The target is a Roadblock/LAMTOR2 domain-containing protein from an unclassified Chloroflexota bacterium.

Target sequence: MALETTPVSIGITPELGSTEPWGILMEMGRLGGVATLVAFATGDASLYFSTGGGVIGGVTHENVVRAARHFVSTAQGYTDRMETVTTTPLPDPGKVRFYLLMPQGILAAKADEEALGKRRHELSPLFYAGQEVITELRLISEQRSRPN

Starting minibinder: MKSFEEEFFENPKKNGKVYLPFRQSGDLDDLLAQALFFLEAAESGKYKYISEPPKELKEMKEAVKKLKKEGKTLSEIKKILEERN

Co-folded model of the target and the binder:
């Protein structure tokens, strides 16, 4: 797939530099805590757990960079399905919250993780883009953490 | 089963990366400050692992709150904080 191809952002064209998201958070609620994916337009990405620990990517990990940029770019196509927020609660178990970092504020959306994963939600493509970043982060973590 | 979390928590030296406790607050300013902090940490490699929030993160949260009260946009805040480093 052509990763440099993005959907046309109808009605947002005049503010390319000032309306482009600079990052996105995807937070997934679990019974024991929250997993938080952070991805920036630079291609840096990291995954954190509310109980501690995480995986930090970096610009030297091409697959992470590609996935992170795709995730941020994909999110730009969903701004009309998000709302400006002044509070940023953590997700309850089974819920996913997206926080899109815009130059002028934060846009948010929430959904059931089950619906996202079964492709029964309009935000499912965004969820899958985030899961791809997580997959790439897990792969580099497994290489770093292998006992041998 | 919690081996995933225990594995990452127990091996910060193997990653050689910043290892931060994540946010406990739903405060928008806190989320913004943490996102900006993670961007700097990821790009610089300055913080390898941390068992508690660093003083610099607290200072960044305070700076973000102040600049928002002054009417700065997120884009302006990001630029201002980048120029300080």
């Amino acid at each position: 797939m052509a990763l440099e191809t993005t959907p046309v952002s109808i009605g947002i064209t005049p503010e390319l530099g000032s309306t482009e998201p600079w990052g996105i958070l995807m937070e997934m609620g679990r019974l024991g805590g929250v997993a938080t994916l952070v991805a920036f337009a630079t291609g840096d990405a990291s995954l954190y757990f509310s109980t501690g620990g995480g995986v930090i990517g970096g610009v030297t990990h091409e697959n992470v960079v590609r996935a992170a940029r795709h995730f941020v770019s994909t999110a730009q196509g969903y701004t009309d399905r998000m709302e400006t927020v002044t509070t940023t609660p953590l997700p309850d178990p089974g819920k996913v919250r997206f926080y899109l970092l815009m130059p002028q504020g934060i846009l948010a959306a929430k959904a059931d993780e089950e619906a996202l994963g079964k492709r029964r939600h309009e935000l499912s493509p965004l969820f899958y883009a985030g899961q791809e970043v997580i997959t790439e982060l897990r792969l580099i973590s497994e290489q770093r953490s292998r006992p041998n | 089963m919690k081996s995933f979390e225990e594995e990452f928590f127990e091996n910060p030296k193997k990653n050689g990366k910043v290892y931060l406790p994540f946010r406990q607050s739903g405060d928008l300013d806190d989320l913004l400050a943490q996102a900006l902090f993670f961007l700097e940490a990821a790009e610089s490699g300055k913080y390898k692992y941390i068992s508690e929030p660093p003083k610099e993160l607290k200072e960044m949260k305070e700076a973000v709150k102040k600049l928002k009260k002054e009417g700065k946009t997120l884009s302006e805040i990001k630029k201002i904080l980048e120029e300080r480093n």

Every structure and every effect on binding described here is a computational prediction, not a measurement.

## Round 1

The first mutations are G to A at position 26, in a loop, and F to D at position 38, in helix 1. The variant ranks lower than the starting design, which remains the incumbent. Neither has a reliable placement on the target, so contacts cannot explain the result. Aspartate generally suits helix interiors poorly, which may contribute.

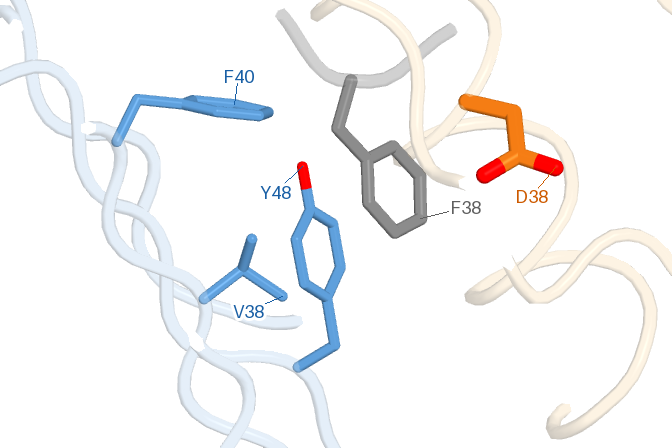
F to D at binder position 38, with the old side chain in gray, the new one in orange and target V38, F40 and Y48 in blue. Each close-up shows one of several predicted models, with close polar atoms joined by dashes; the discussion ignores those that don't recur across predictions.

## Round 2

E to R at position 7, F to Y at position 22 and A to E at position 35 together score below the incumbent. The loop mutations reverse a charge and add a hydroxyl, while helix 1 trades a small hydrophobic side chain for an acid. The binding geometry is still uncertain, so none can be singled out.

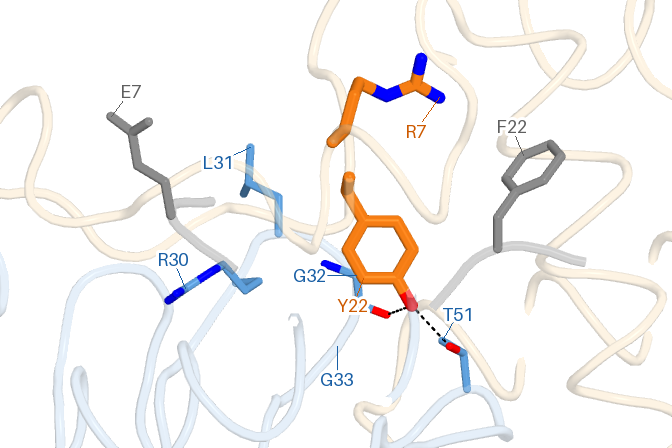
F to Y at position 22 and E to R at position 7, with the old binder overlaid on the new pose, beside target R30, L31, G32, G33 and T51.

## Round 3

The calculation disfavors F to E at position 22 combined with F to P at position 38. Again there is no dependable complex to inspect. Both mutations remove an aromatic ring, and proline, which has no backbone NH to donate, could also disrupt helix 1.

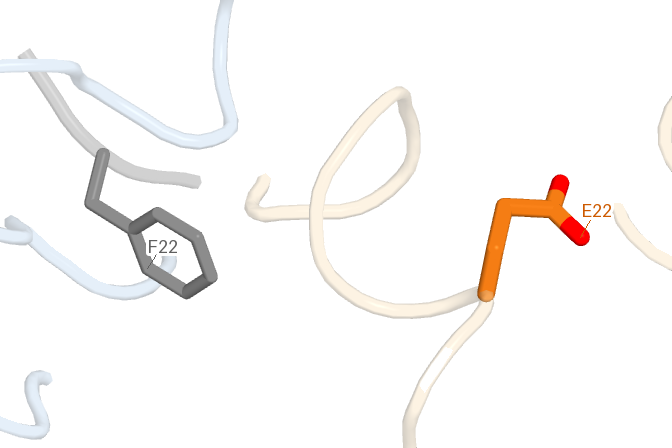
F to E at position 22, with the old binder overlaid on the new pose and no target residue near enough to draw.

## Round 4

With R to Y at position 23 and F to Y at position 38, the design ranks lower. The first removes a positive charge from a loop, and the second only adds a hydroxyl on helix 1. The placement remains unresolved, leaving no contacts to account for the drop.

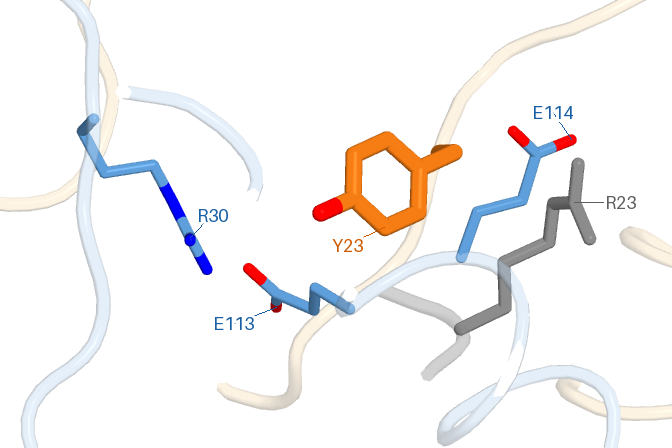
R to Y at position 23, with the old binder overlaid on the new pose, near target R30, E113 and E114.

## Round 5

Two loop mutations, V to K at position 18 and R to Y at position 23, score below the starting design. This variant also lacks a trustworthy placement. Both designs with binder Y23 have lost, which hints that the arginine is useful, although each had a second mutation.

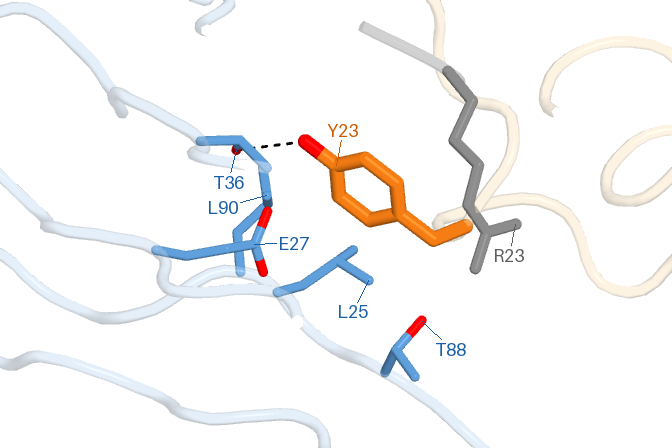
R to Y at position 23, with the old binder overlaid on the new pose, near target L25, E27, T36, T88 and L90.

## Round 6

F to Y at position 4 with L to A at position 28 ranks higher and becomes the incumbent. Now there is a modelled interface worth reading. Binder Y4, in the N-terminal loop, lies against target F49 and R138, while binder A28, in helix 1, just grazes target T86, T88 and I106.

An aromatic ring is a natural partner for both phenylalanine and arginine. The smaller alanine may also let the helix settle where leucine was too bulky, but this round cannot separate the two effects.

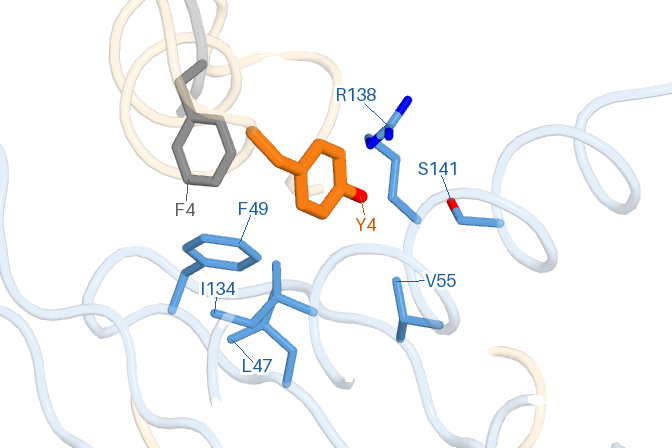
F to Y at position 4, with the old binder overlaid on the new pose, among target L47, F49, I134 and R138.

## Round 7

Next come Y to F at position 4, a reversion, and L to Y at position 74, in helix 3. The calculation favors the pair, and both are kept. The binder shifts, and its F4 stays against target R138 while exchanging target F49 for L47. Binder Y74 retains the leucine's contacts with target G105 and I106 and also reaches Q104.

Binder A28 now rests against target T86 and I106 and forms a backbone-to-backbone hydrogen bond with T86. Meanwhile, binder D27 loses its hydrogen bond to target T88, and binder A35 leaves target F40. The hydroxyl at position 4 appears dispensable, which suggests that alanine was the useful change in round 6.

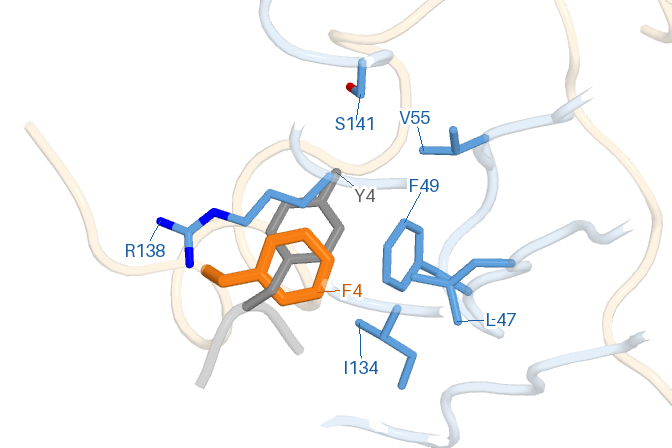
Y to F at position 4, among target L47, F49, I134 and R138.

## Round 8

K to R at position 13 plus L to V at position 36 scores far below the incumbent. Binder K13, in a loop, has no consistent partner, whereas binder L36, in helix 1, leans on target W22. After the mutations the binder can no longer be placed reliably. Valine is the likelier cause, since it has less reach toward the tryptophan and its beta branching is less comfortable in a helix.

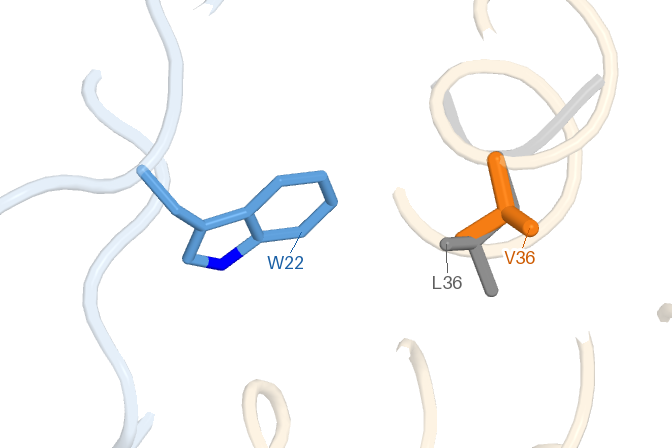
L to V at position 36, beside target W22.

## Round 9

This round combines F to L at position 9, V to K at position 18 and L to F at position 32. The result ranks higher, so all three carry forward. Binder F9 touches target R30, G32, G33 and T51, while its replacement sits against target R30 and F49. Binder K18, also in a loop, brushes target S50, where valine had no regular contact.

In helix 1, binder F32 meets target W22 just as leucine did, and pairing two aromatic rings may improve the fit. That is only a guess, especially as binder A28 loses target I106 and binder Y74 loses target Q104.

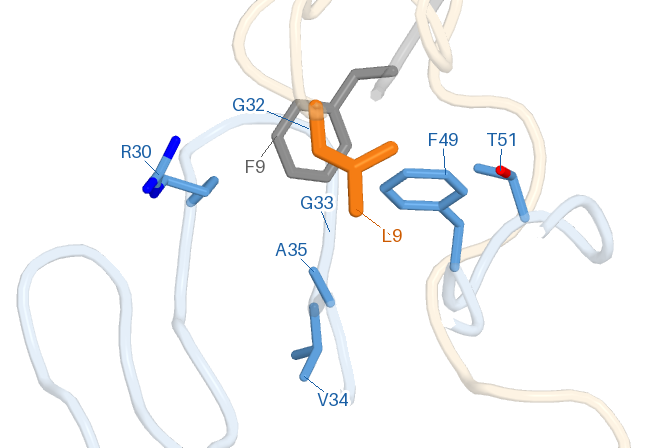
F to L at position 9, near target R30, G32, G33, F49 and T51.

## Round 10

F to L at position 8 and E to K at position 10 leave the ranking about level, and the incumbent stays. Binder L8 keeps the phenylalanine's contact with target F49 but drops target A35. Binder K10 gives up the glutamate's faint contact with target R30. As the pose shifts, binder L9 gains a backbone hydrogen bond to target T51 and binder P12 settles against that threonine, so the loop's gains may offset its losses.

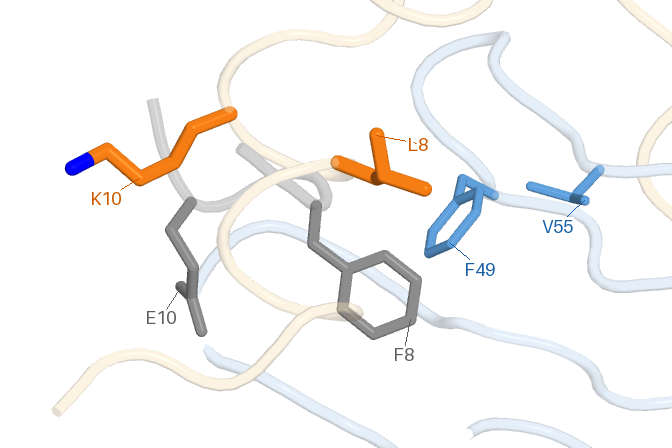
F to L at position 8 and E to K at position 10, with the old binder overlaid on the new pose, near target F49 and V55.

## Round 11

L to F at position 9, K to T at position 17 and Y to F at position 74 are disfavored as a set. Binder F9 adds target T51 to the leucine's partners, while binder T17 loses the lysine's light touch on that same residue. Binder F74 contacts target Q104 and I106 as well as G105.

These added contacts do not explain a lower rank. The missing hydroxyl may matter beside the polar target loop, but it is not tested alone.

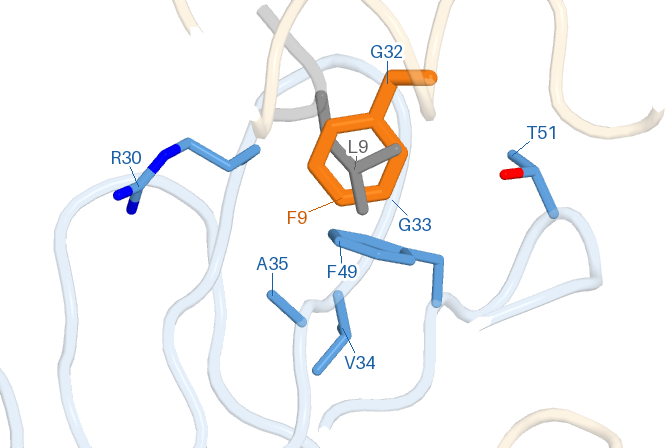
L to F at position 9, near target R30, F49 and T51.

## Round 12

A design with K to E at position 2 and Y to F at position 49 scores below the incumbent. Neither residue at binder position 2 engages the target steadily. Binder Y49, in a loop, lies against target G53, a contact the phenylalanine loses.

The pose moves, bringing binder E5 onto target M28 and A35 and binder N15 onto target G53, while binder F22 parts from target Y48. Those polar side chains may be poor compensation for lost aromatic packing.

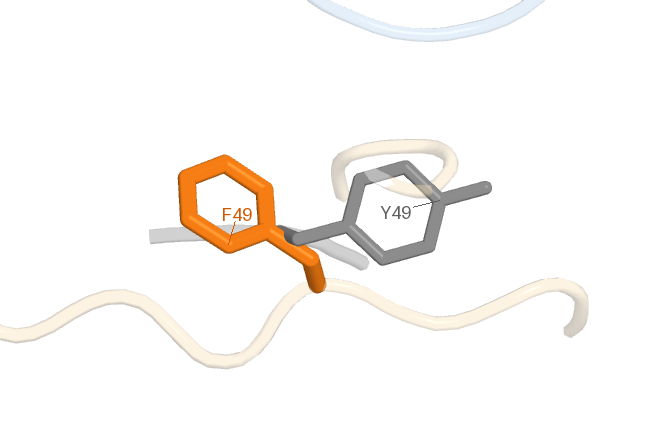
Y to F at binder position 49, with the old binder overlaid on the new pose and no target residue near enough to draw.

## Round 13

L to K at position 9 with E to K at position 43 scores above the incumbent and replaces it. Binder E43, in helix 1, presses against target D44, putting two negative charges together. Lysine only skims that aspartate, so relief of repulsion is a better-supported explanation than a new salt bridge.

Binder K9 surrenders the leucine's contacts with target R30 and F49. However, binder M1 now lies against target R138 and L139, and the backbone of binder K2 hydrogen bonds to R138. Either region could supply the gain.

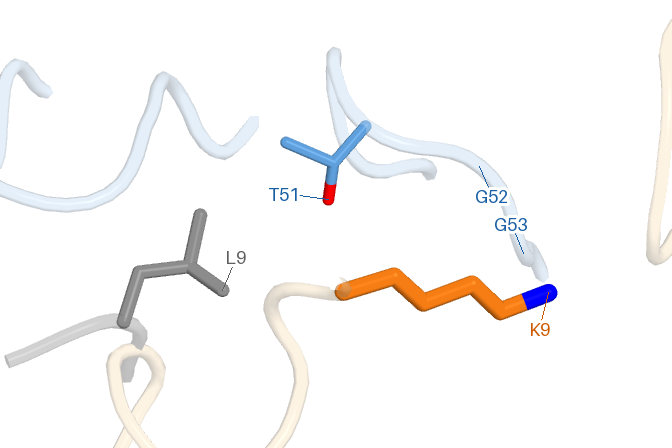
L to K at position 9, with the old binder overlaid on the new pose, near target T51, G52 and G53.

## Round 14

G to T at position 26 and A to I at position 35 rank far lower. Binder T26 preserves the glycine's backbone hydrogen bonding with target T88 and adds packing against T88 and P89. Binder I35 keeps the alanine's partners, target W22 and L101, and extends to L25 and F40. Binder F8 also gains target A35, and binder R23 gains a hydrogen bond to target T88.

The contacts alone do not explain such a fall. Possibly the loop needs glycine's backbone freedom, or isoleucine crowds a space that suits alanine.

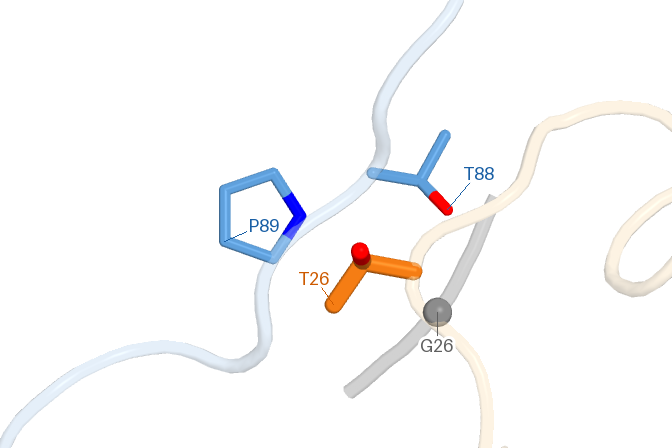
G to T at position 26, beside target T88 and P89.

## Round 15

The calculation strongly disfavors K to R at position 9 together with L to T at position 39. Neither basic residue at position 9 has a lasting target contact. Binder L39, in helix 1, spans target F40 and D44, but threonine reaches only F40, and binder F22 also loses target S50. The likelier problem is swapping a helix-friendly hydrophobic residue for a short, polar, beta-branched one.

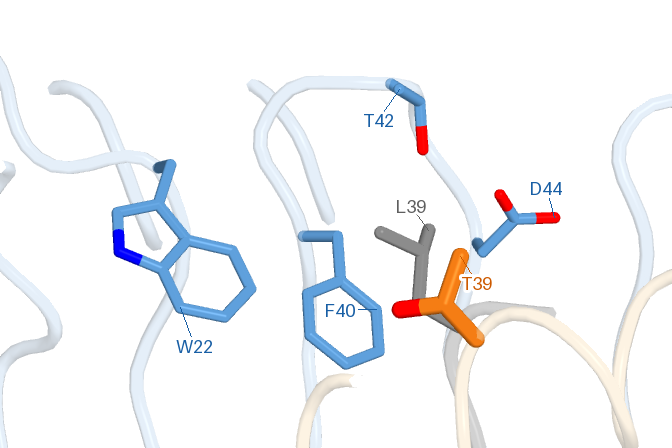
L to T at position 39, near target W22, F40, T42 and D44.

## Round 16

With K to N at position 43 and Y to W at position 74, the design scores far below the incumbent. Binder N43, like the lysine, only grazes target D44. Binder W74 adds target I106 to the tyrosine's contact with G105, binder R23 gains a hydrogen bond to target T88, and binder A35 regains target F40.

Nothing in these contacts accounts for the loss. Removing a positive charge near the aspartate, weakening helix 1 with asparagine and accommodating a bulky indole are all possible costs.

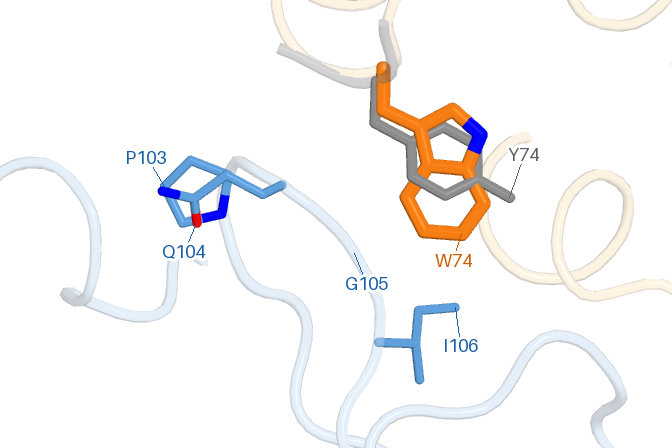
Y to W at position 74, beside target P103, Q104, G105 and I106.

## What this target wants

The best design overall is the incumbent from round 13: MKSFEEEFKENPKKNGKKYLPFRQSGDADDLFAQALFFLEAAKSGKYKYISEPPKELKEMKEAVKKLKKEGKTYSEIKKILEERN

It ranks far higher than the start and has a confidently predicted interface. Its net mutations are F to K at position 9, V to K at position 18, L to A at position 28, L to F at position 32, E to K at position 43 and L to Y at position 74.

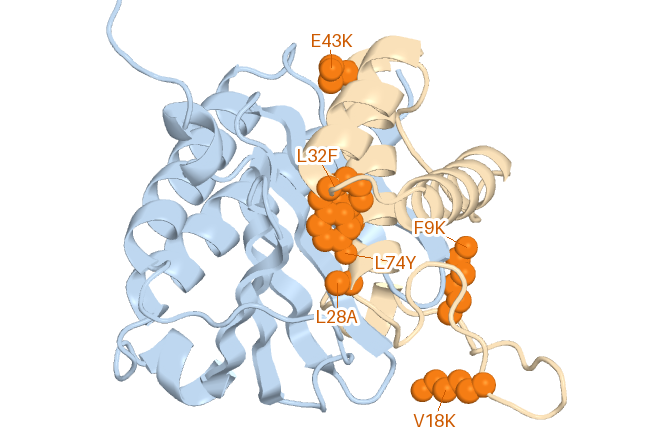
The final complex, with the target in pale blue, the binder in pale orange and side chains that differ from the start as orange spheres.

The predictions favor a hydrophobic face on helix 1. Binder F32, A35 and L36 gather around target W22, binder L31 meets target Y99 and I106, binder F38 meets target V38 and Y48, and binder L39 covers target F40. Small residues are favored at binder positions 26 and 28, whose backbones hydrogen bond with target T88 and T86, respectively.

Outside the helix, binder aromatics F4, F8 and F22 surround target F49, and binder Y74 rests on target G105. Charges are complementary: binder E5 and R23 form salt bridges with target R30 and E27, respectively, and binder K43 sits near target D44.

Because the mutations always come in groups, individual preferences remain inferences. With that caveat, the predictions favor avoiding an acid at binder position 43, beta-branched residues at 26, 35, 36 and 39, and phenylalanine or tryptophan in place of Y74, even where the substitution adds contacts.